The target was a methylated-DNA-[protein]-cysteine S-methyltransferase DNA binding domain-containing protein from Gammaproteobacteria.

Target sequence: MATNESECKQAILACLASIPSGQVCSYGKIASLAGHPGKARYVAYILKQLPKDSRIPWHRIINAQGKCSFPIGSDKFLEQTSLLETEGVPMPLSSTSMCQYLWLG

Starting nanobody, numbered sequentially: QVQLQESGGGLVQAGGSLRLSCAVSGSSVSNYDMDWYRQAPGKQRELVASLIGFGVTLYADSVKGRFTITRDNAKNTVYLQMNSLKPEDTAVYYCHAERDGDDVFEPPKKYWGQGTQVTVSS

In silico complex, binder last:
Amino acid sequence: MATNESECKQAILACLASIPSGQVCSYGKIASLAGHPGKARYVAYILKQLPKDSRIPWHRIINAQGKCSFPIGSDKFLEQTSLLETEGVPMPLSSTSMCQYLWLG
Amino acid sequence: QVQLQESGGGLVQAGGSLRLSCAVSGSSVSNYDMDWYRQAPGKQRELVASLIGFGVTLYADSVKGRFTITRDNAKNTVYLQMNSLKPEDTAVYYCHAERDGDDVFEPPKKYWGQGTQVTVSS
């Protein structure tokens, strides 16, 4: 029998892959959409384990405050910002504009 | 109404072992990511070990291989087994439970225990 972790991981990966270009989603919402509410830290763990050539759109994930989780100016921060801007998401997202870009499943 | 109560701290010689317990009341321990933190005098509180979804365990580099976090759902308790203790492990150890919200701007629910002192003599 496959482990519960394996089934949960696959459900989370499927949800992550479903985030449309030009939209963003929080770690917690991804966990909830995958059927595992309360597992936001596990979603972050999965994203950290992705291979470099993964097609999973990790850059579309934001934290619970609606912001990039990486230190400002870090390589990952700059990469995420650039990818989102290319997709038409203004960076930084303002709290007033954020609703327009949130993917809710 | 969720409460965490640590126990099992004390004085131990370097090289010894202790097992800390964190009893959870008011909710099932399985609803939360569970962490152990420690704080030595004059230092910032630091994460030591985590048990997150589906049994994934994470450890600070300074304790990896020596400390083990486990959970007993039937007793609603989380443990920290500490082996090969060093004077540098001397600190107050805190149990922490966290459940993140689903939505953006939904704050996480976080709970702290009162802490238990671990003192490792040379």

All structures and outcomes here were predicted by computation, and none was measured in an experiment.

The first mutant was F105L in CDR3, with the starting nanobody as the reference. F105 had packed against the target's Q65 and M98, and its backbone had hydrogen-bonded to that of A64. Predicted binding was weaker, so the reference stayed. Leucine reached target M98 and L102 but lost Q65 and the backbone bond, suggesting that the ring helped seat this end of the loop.

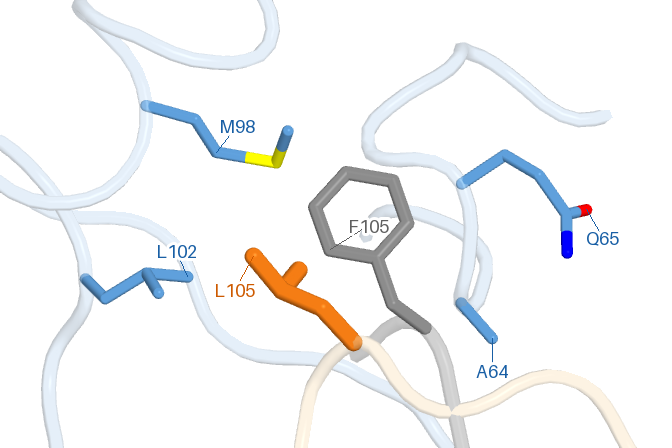
F105L beside target A64, Q65, M98 and L102, with the old side chain gray, the new one orange and target residues blue. Dashes in these pictures mark polar contacts in a single prediction; the text counts only contacts that most of the models share.

D102N changed a CDR3 aspartate that lay against target S32 and used its backbone to bond with S26 and K29. The mutant was predicted to bind more tightly and became the reference. Asparagine gave up S26, kept the other contacts and added a hydrogen bond to the backbone of target G38. A neutral side chain able to donate a hydrogen bond probably suited this spot better than a carboxylate.

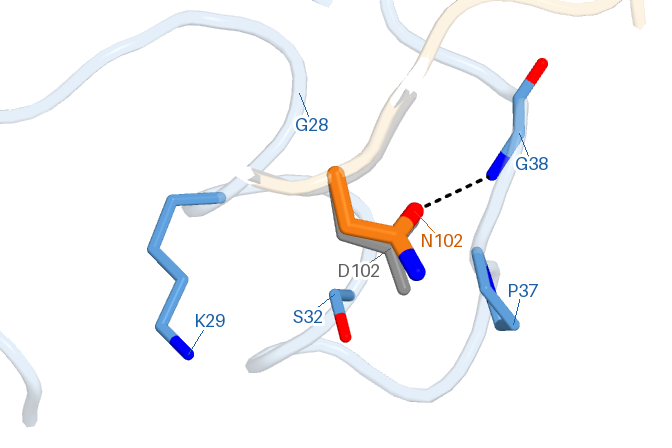
D102N with target K29, S32, P37 and G38.

V104Y enlarged a CDR3 valine that only grazed target S26, L102 and the stretch from I62 to G66. The model found this mutant less likely to bind, and it was dropped. Tyrosine packed against target C25, S26, K29 and L102 and bonded to the backbone of W103, while the nanobody's N102 gained target P37. These added contacts did not explain the loss.

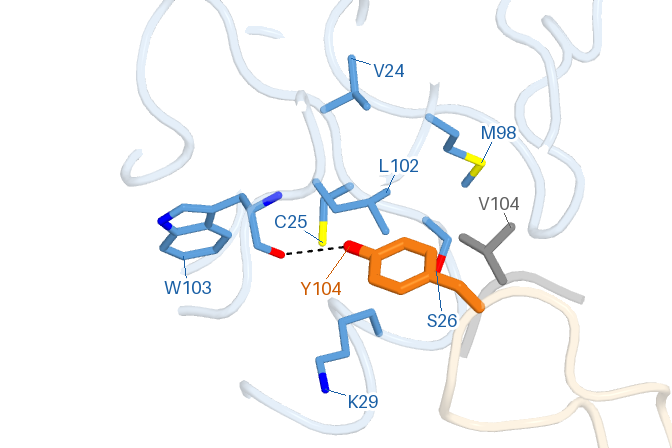
V104Y among target C25, S26, K29, L102 and W103.

F54P/E98W/D100A came next. In CDR2, F54 had rested on target E5, C8, H36, K39 and Y42; in CDR3, E98 had brushed R41 and D100 had leaned on A40. Predicted binding was stronger, and all three replacements entered the reference. Proline kept E5, C8 and Y42, tryptophan packed on R41, and alanine touched G38 and A40 while bonding backbone to backbone with G38. The nanobody's Y32 and D33 gained a backbone hydrogen bond and a salt bridge, respectively, to target K39, although S50 lost its bond to R41 and N102 its bond to G38. The loops may have settled more snugly around target residues 38 to 41, but no single replacement could be credited.

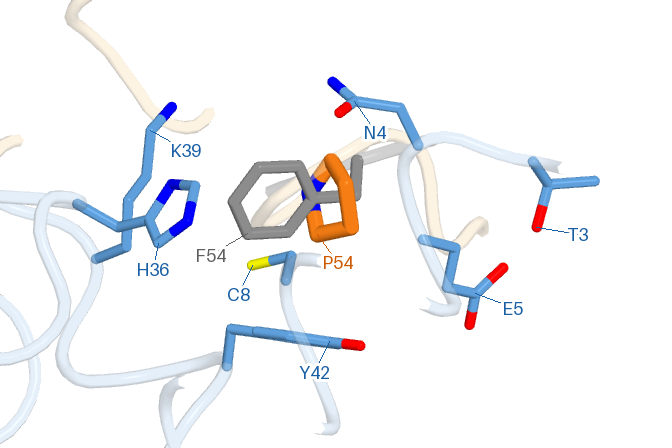
F54P with target E5, C8, H36, K39 and Y42.

N102T revisited the CDR3 position that still touched target S32 and shared a backbone bond with K29. The replacement was predicted to be helpful and was carried forward. Threonine kept both contacts, restored the backbone bond to target S26 and added packing against K29. Its short, branched, polar side chain may have steadied the loop where the two backbones met.

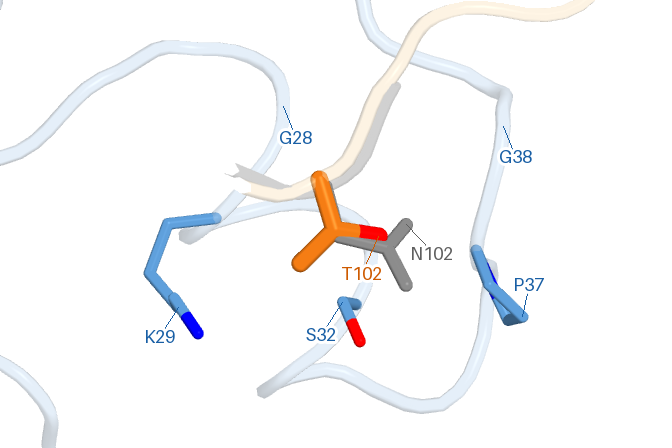
N102T with target G28, K29, S32 and P37.

I52W put a large ring in place of the CDR2 isoleucine that packed against target R41. This mutant was far less likely to bind, by the model, and was discarded. No reliable complex emerged, so its contacts were unknown. There may have been too little room for tryptophan beside the arginine.

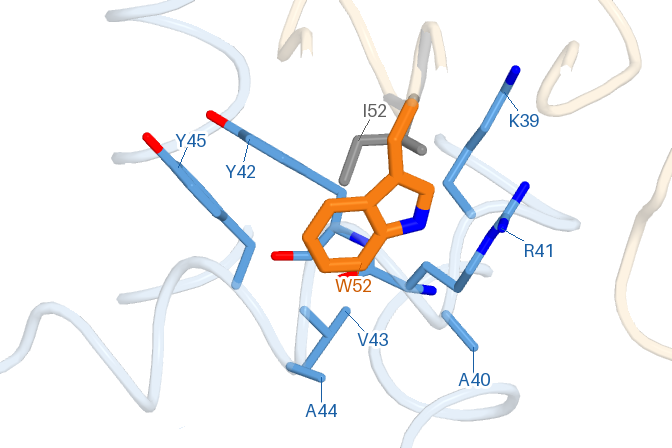
I52W overlaid on the reference pose, near target R41, Y42 and Y45.

G101D added a side chain to a CDR3 glycine in faint contact with target G28. Predicted binding was much weaker, and glycine stayed. The model could not place the mutant with confidence. The loop plausibly needed glycine's small size or its freedom to adopt unusual backbone angles.

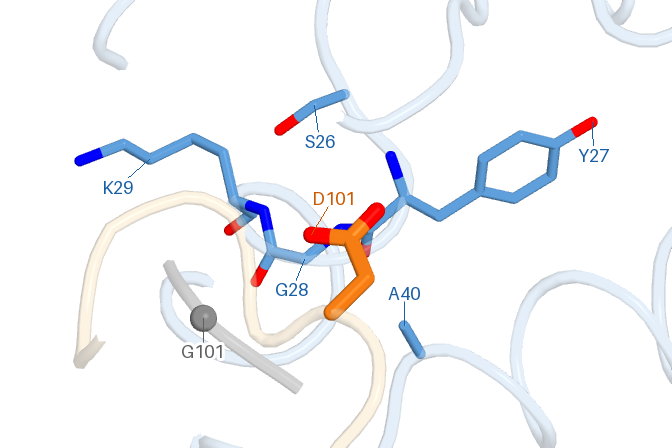
G101D overlaid on the reference pose, near target S26, G28, K29 and A40.

I52E offered target R41 an opposite charge in place of the isoleucine lying against it. The replacement was predicted to be very harmful and was not kept. The binding geometry was again uncertain. Together with the tryptophan result, this suggested a need for moderately sized nonpolar packing, for which a possible salt bridge was no substitute.

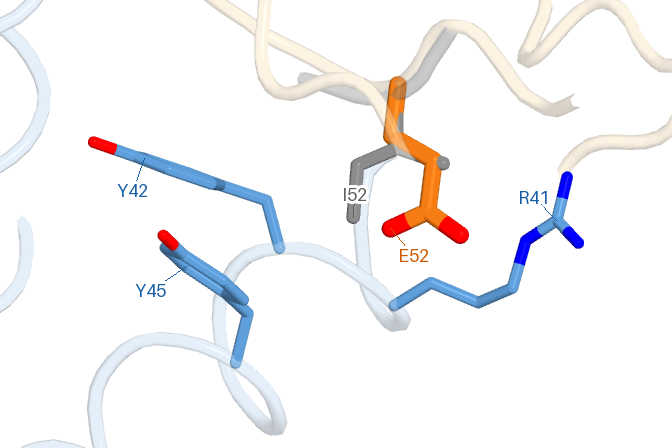
I52E overlaid on the reference pose, near target R41, Y42 and Y45.

D33Q/G101N/F105H altered CDR1 and CDR3 together. D33 had formed salt bridges with target K39 and R41, G101 had grazed G28, and F105 had held A64, Q65 and M98. The mutant was predicted to bind far more weakly, leaving the reference unchanged. It had no dependable pose. Losing the charge, the glycine or the nonpolar ring could each have contributed.

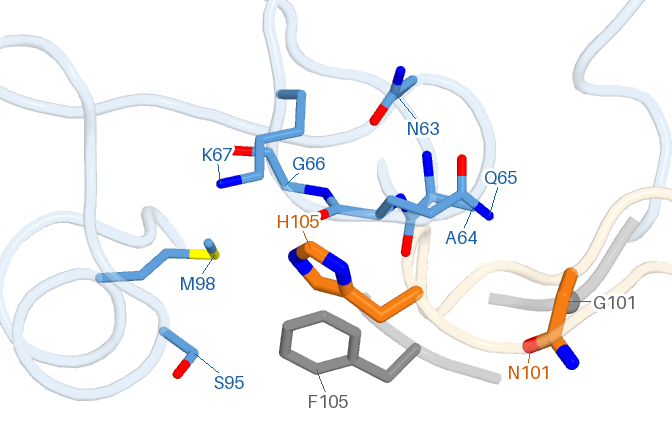
F105H and G101N overlaid on the reference pose, with target A64, Q65, S95 and M98.

S30G/D33T/V56L spanned CDR1 and CDR2. The backbone of S30 had bonded to target K39, D33 had paired with K39 and R41, and V56 had packed against Y42 and Y45. Predicted binding was far weaker, and the mutant was set aside. The model settled on no convincing complex. Removing the charge of D33 was a likely contributor, though its effect was not isolated.

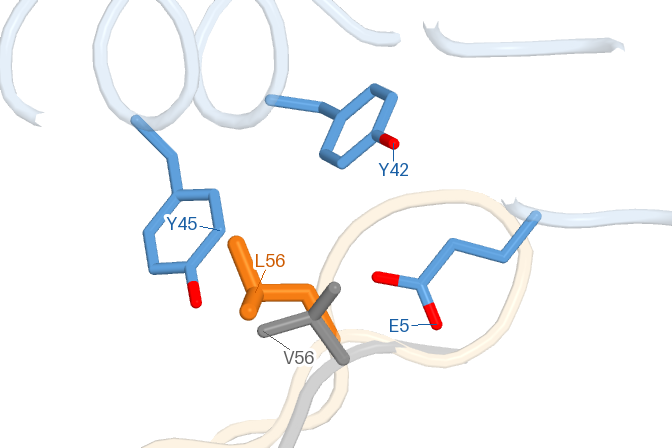
V56L overlaid on the reference pose, near target E5, Y42 and Y45.

G53S changed a CDR2 glycine at the fringe of target K39 and Y42. The replacement was predicted to be harmful, so glycine remained. Serine packed against K39 and hydrogen-bonded to it, which left the loss unexplained by contacts. The turn may have favored glycine's flexible backbone.

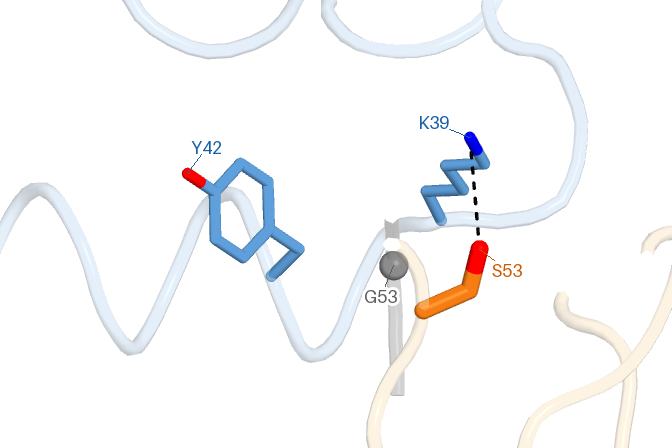
G53S with target K39 and Y42.

S50R lengthened a CDR2 serine that scarcely reached target R41. It was predicted to be harmless, with no clear gain, and the reference stayed. The new arginine packed against R41 but brought two positive charges together, and these effects may have cancelled.

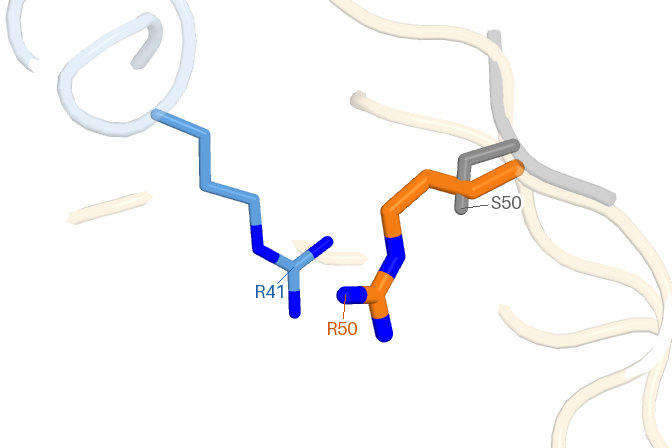
S50R beside target R41.

W98D exchanged the CDR3 tryptophan lying on target R41 for an acid. The mutant was predicted to bind more weakly and was dropped. Aspartate formed a salt bridge with R41, the nanobody's S50 regained its bond to R41, and T102 touched target G28. However, the nanobody's D33 lost its bridge to R41, and R99 let go of target P37 and G38. With D33 and D35 already serving the arginine, another acid probably competed with them, whereas the ring had offered a complementary flat surface.

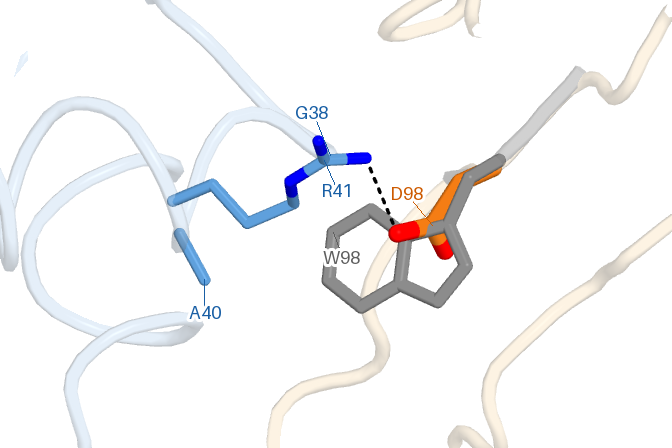
W98D with target G38, A40 and R41.

P54S/V56A/F105W shrank two CDR2 residues and enlarged one in CDR3. P54 had touched target E5, C8 and Y42, V56 had touched Y42 and Y45, and F105 had engaged A64, Q65 and M98. By the model, this mutant was much less likely to bind, and it was rejected. Serine lost Y42, alanine still met both tyrosines, and tryptophan kept the old contacts while adding target S95. Thinner packing around Y42 may have mattered, but the three effects could not be separated.

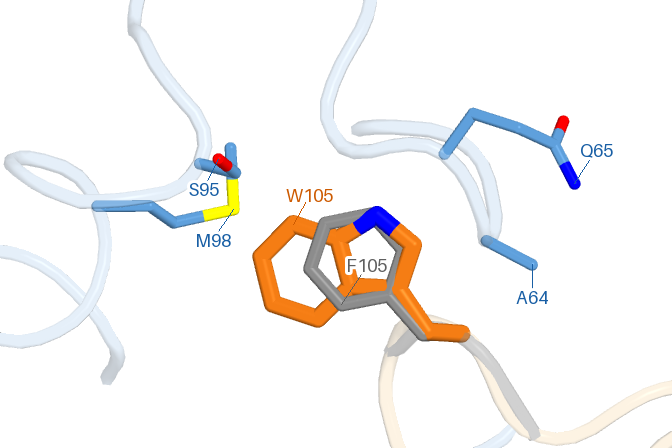
F105W with target A64, Q65, S95 and M98.

P54I changed only the CDR2 proline resting on target E5, C8 and Y42. Predicted binding was much weaker, and proline was retained. Isoleucine touched the same residues, and the nanobody's W98 even gained target A40, so contacts did not account for the result. Proline's constrained backbone may have been important in shaping the turn.

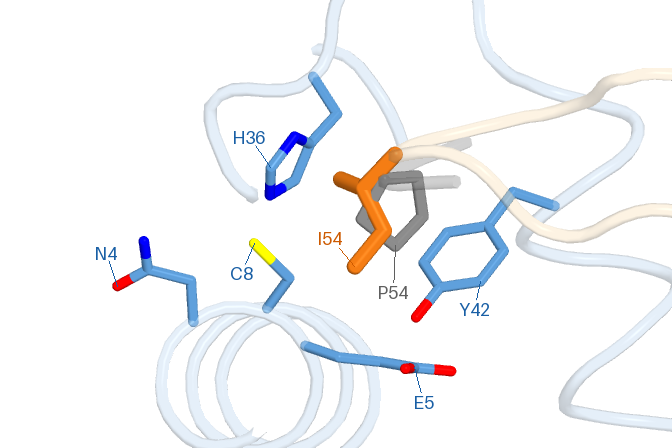
P54I with target E5, C8, H36 and Y42.

N31F/D33L/R99T involved both CDR1 and CDR3. N31 had barely met target K39, D33 had bridged K39 and R41, and R99 had bonded to the backbone of P37 while packing on G38. The combination was predicted to be very harmful and was discarded. No trustworthy pose was found. Leucine could not form salt bridges and threonine lacked arginine's reach, either of which might have loosened the interface.

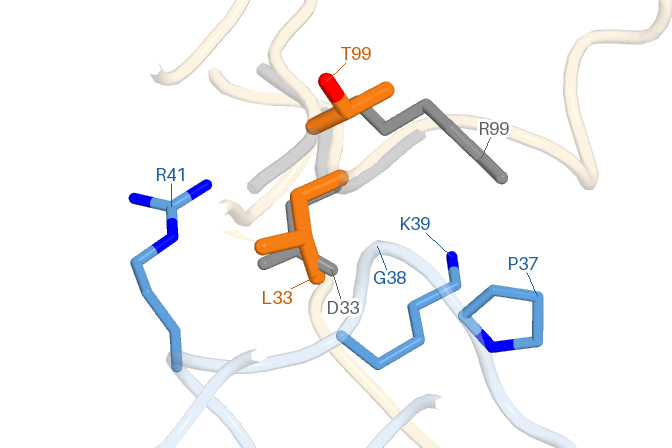
D33L and R99T overlaid on the reference pose, near target P37, G38, K39 and R41.

G53S/T102I/V104L combined CDR2 and CDR3 replacements. G53 had skirted target K39 and Y42, T102 had engaged S26, K29 and S32, and V104 had by now settled against target L102. The mutant was predicted to bind much more weakly, and the reference stood. Serine touched Y42, isoleucine packed on K29, S32 and P37 without either backbone bond, and leucine reached target A64, M98 and L102. The nanobody's P54 lost all its packing. Both loops appeared to have shifted, and G53S, unfavorable alone, probably bore part of the blame.

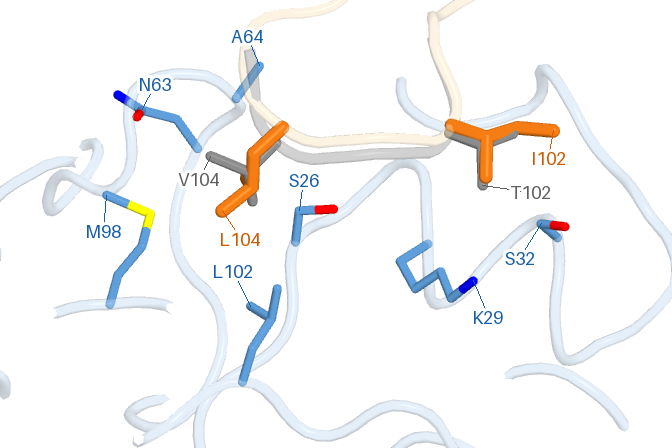
V104L and T102I with target S26, K29, S32, A64, M98 and L102.

D103N neutralized the CDR3 aspartate that formed a salt bridge with target K29. Predicted binding was far weaker, so aspartate stayed. Asparagine made no lasting contact, and the neighboring T102 lost its hold on target S26 and K29, although W98 gained target A40. Since the two side chains were similar in size, the charge probably anchored this part of the loop.

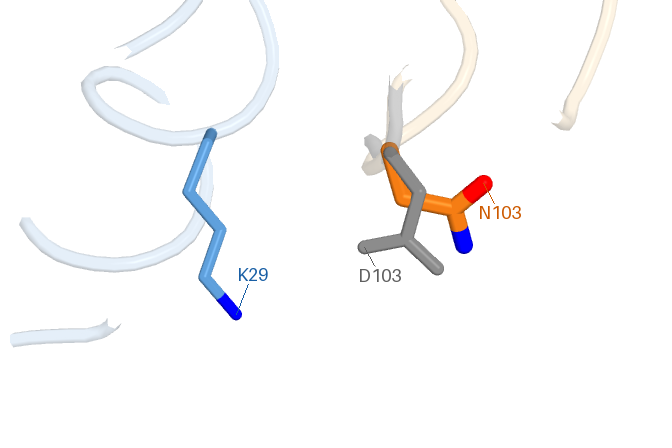
D103N beside target K29.

The best design overall was F54P/E98W/D100A/D102T. It was predicted to bind much more tightly than the starting nanobody, with a confidently modelled interface.

Final sequence: QVQLQESGGGLVQAGGSLRLSCAVSGSSVSNYDMDWYRQAPGKQRELVASLIGPGVTLYADSVKGRFTITRDNAKNTVYLQMNSLKPEDTAVYYCHAWRAGTDVFEPPKKYWGQGTQVTVSS

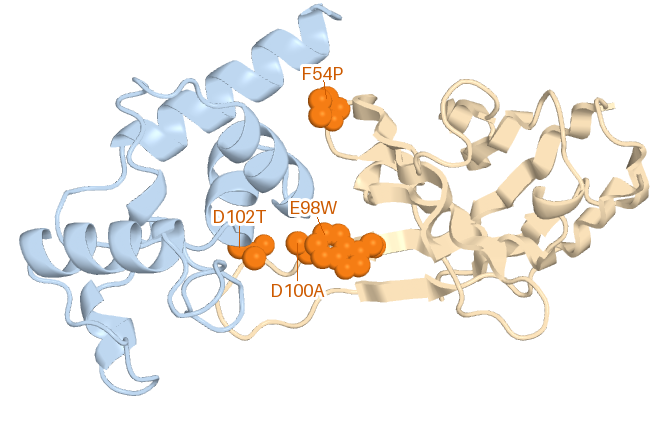
The final complex, with the target pale blue, the nanobody pale orange and side chains differing from the start as orange spheres.

The predictions favored a binder organized around the target's basic residues K29, K39 and R41. The clearest charge requirement was the nanobody's D103, facing K29. Its D33 bridged K39 and R41, and D35 also bridged R41, though D33 was replaced only in combinations and D35 never. Around R41, the model preferred aliphatic I52 and aromatic W98 to further acids.

In CDR2, rigid P54 and nonpolar V56 covered target E5, C8, Y42 and Y45. In CDR3, R99 and small A100 followed the target backbone at P37 and G38, neutral, polar T102 lay along S26, K29 and S32, and aromatic F105 met A64, Q65 and M98. The predictions argued against replacing the nanobody's glycines at 53 and 101, putting large rings at 52 or 104, or removing the charge at 103. Extra contacts alone were a poor guide, and the favored replacements appeared to be those that kept the salt bridges and backbone hydrogen bonds working together.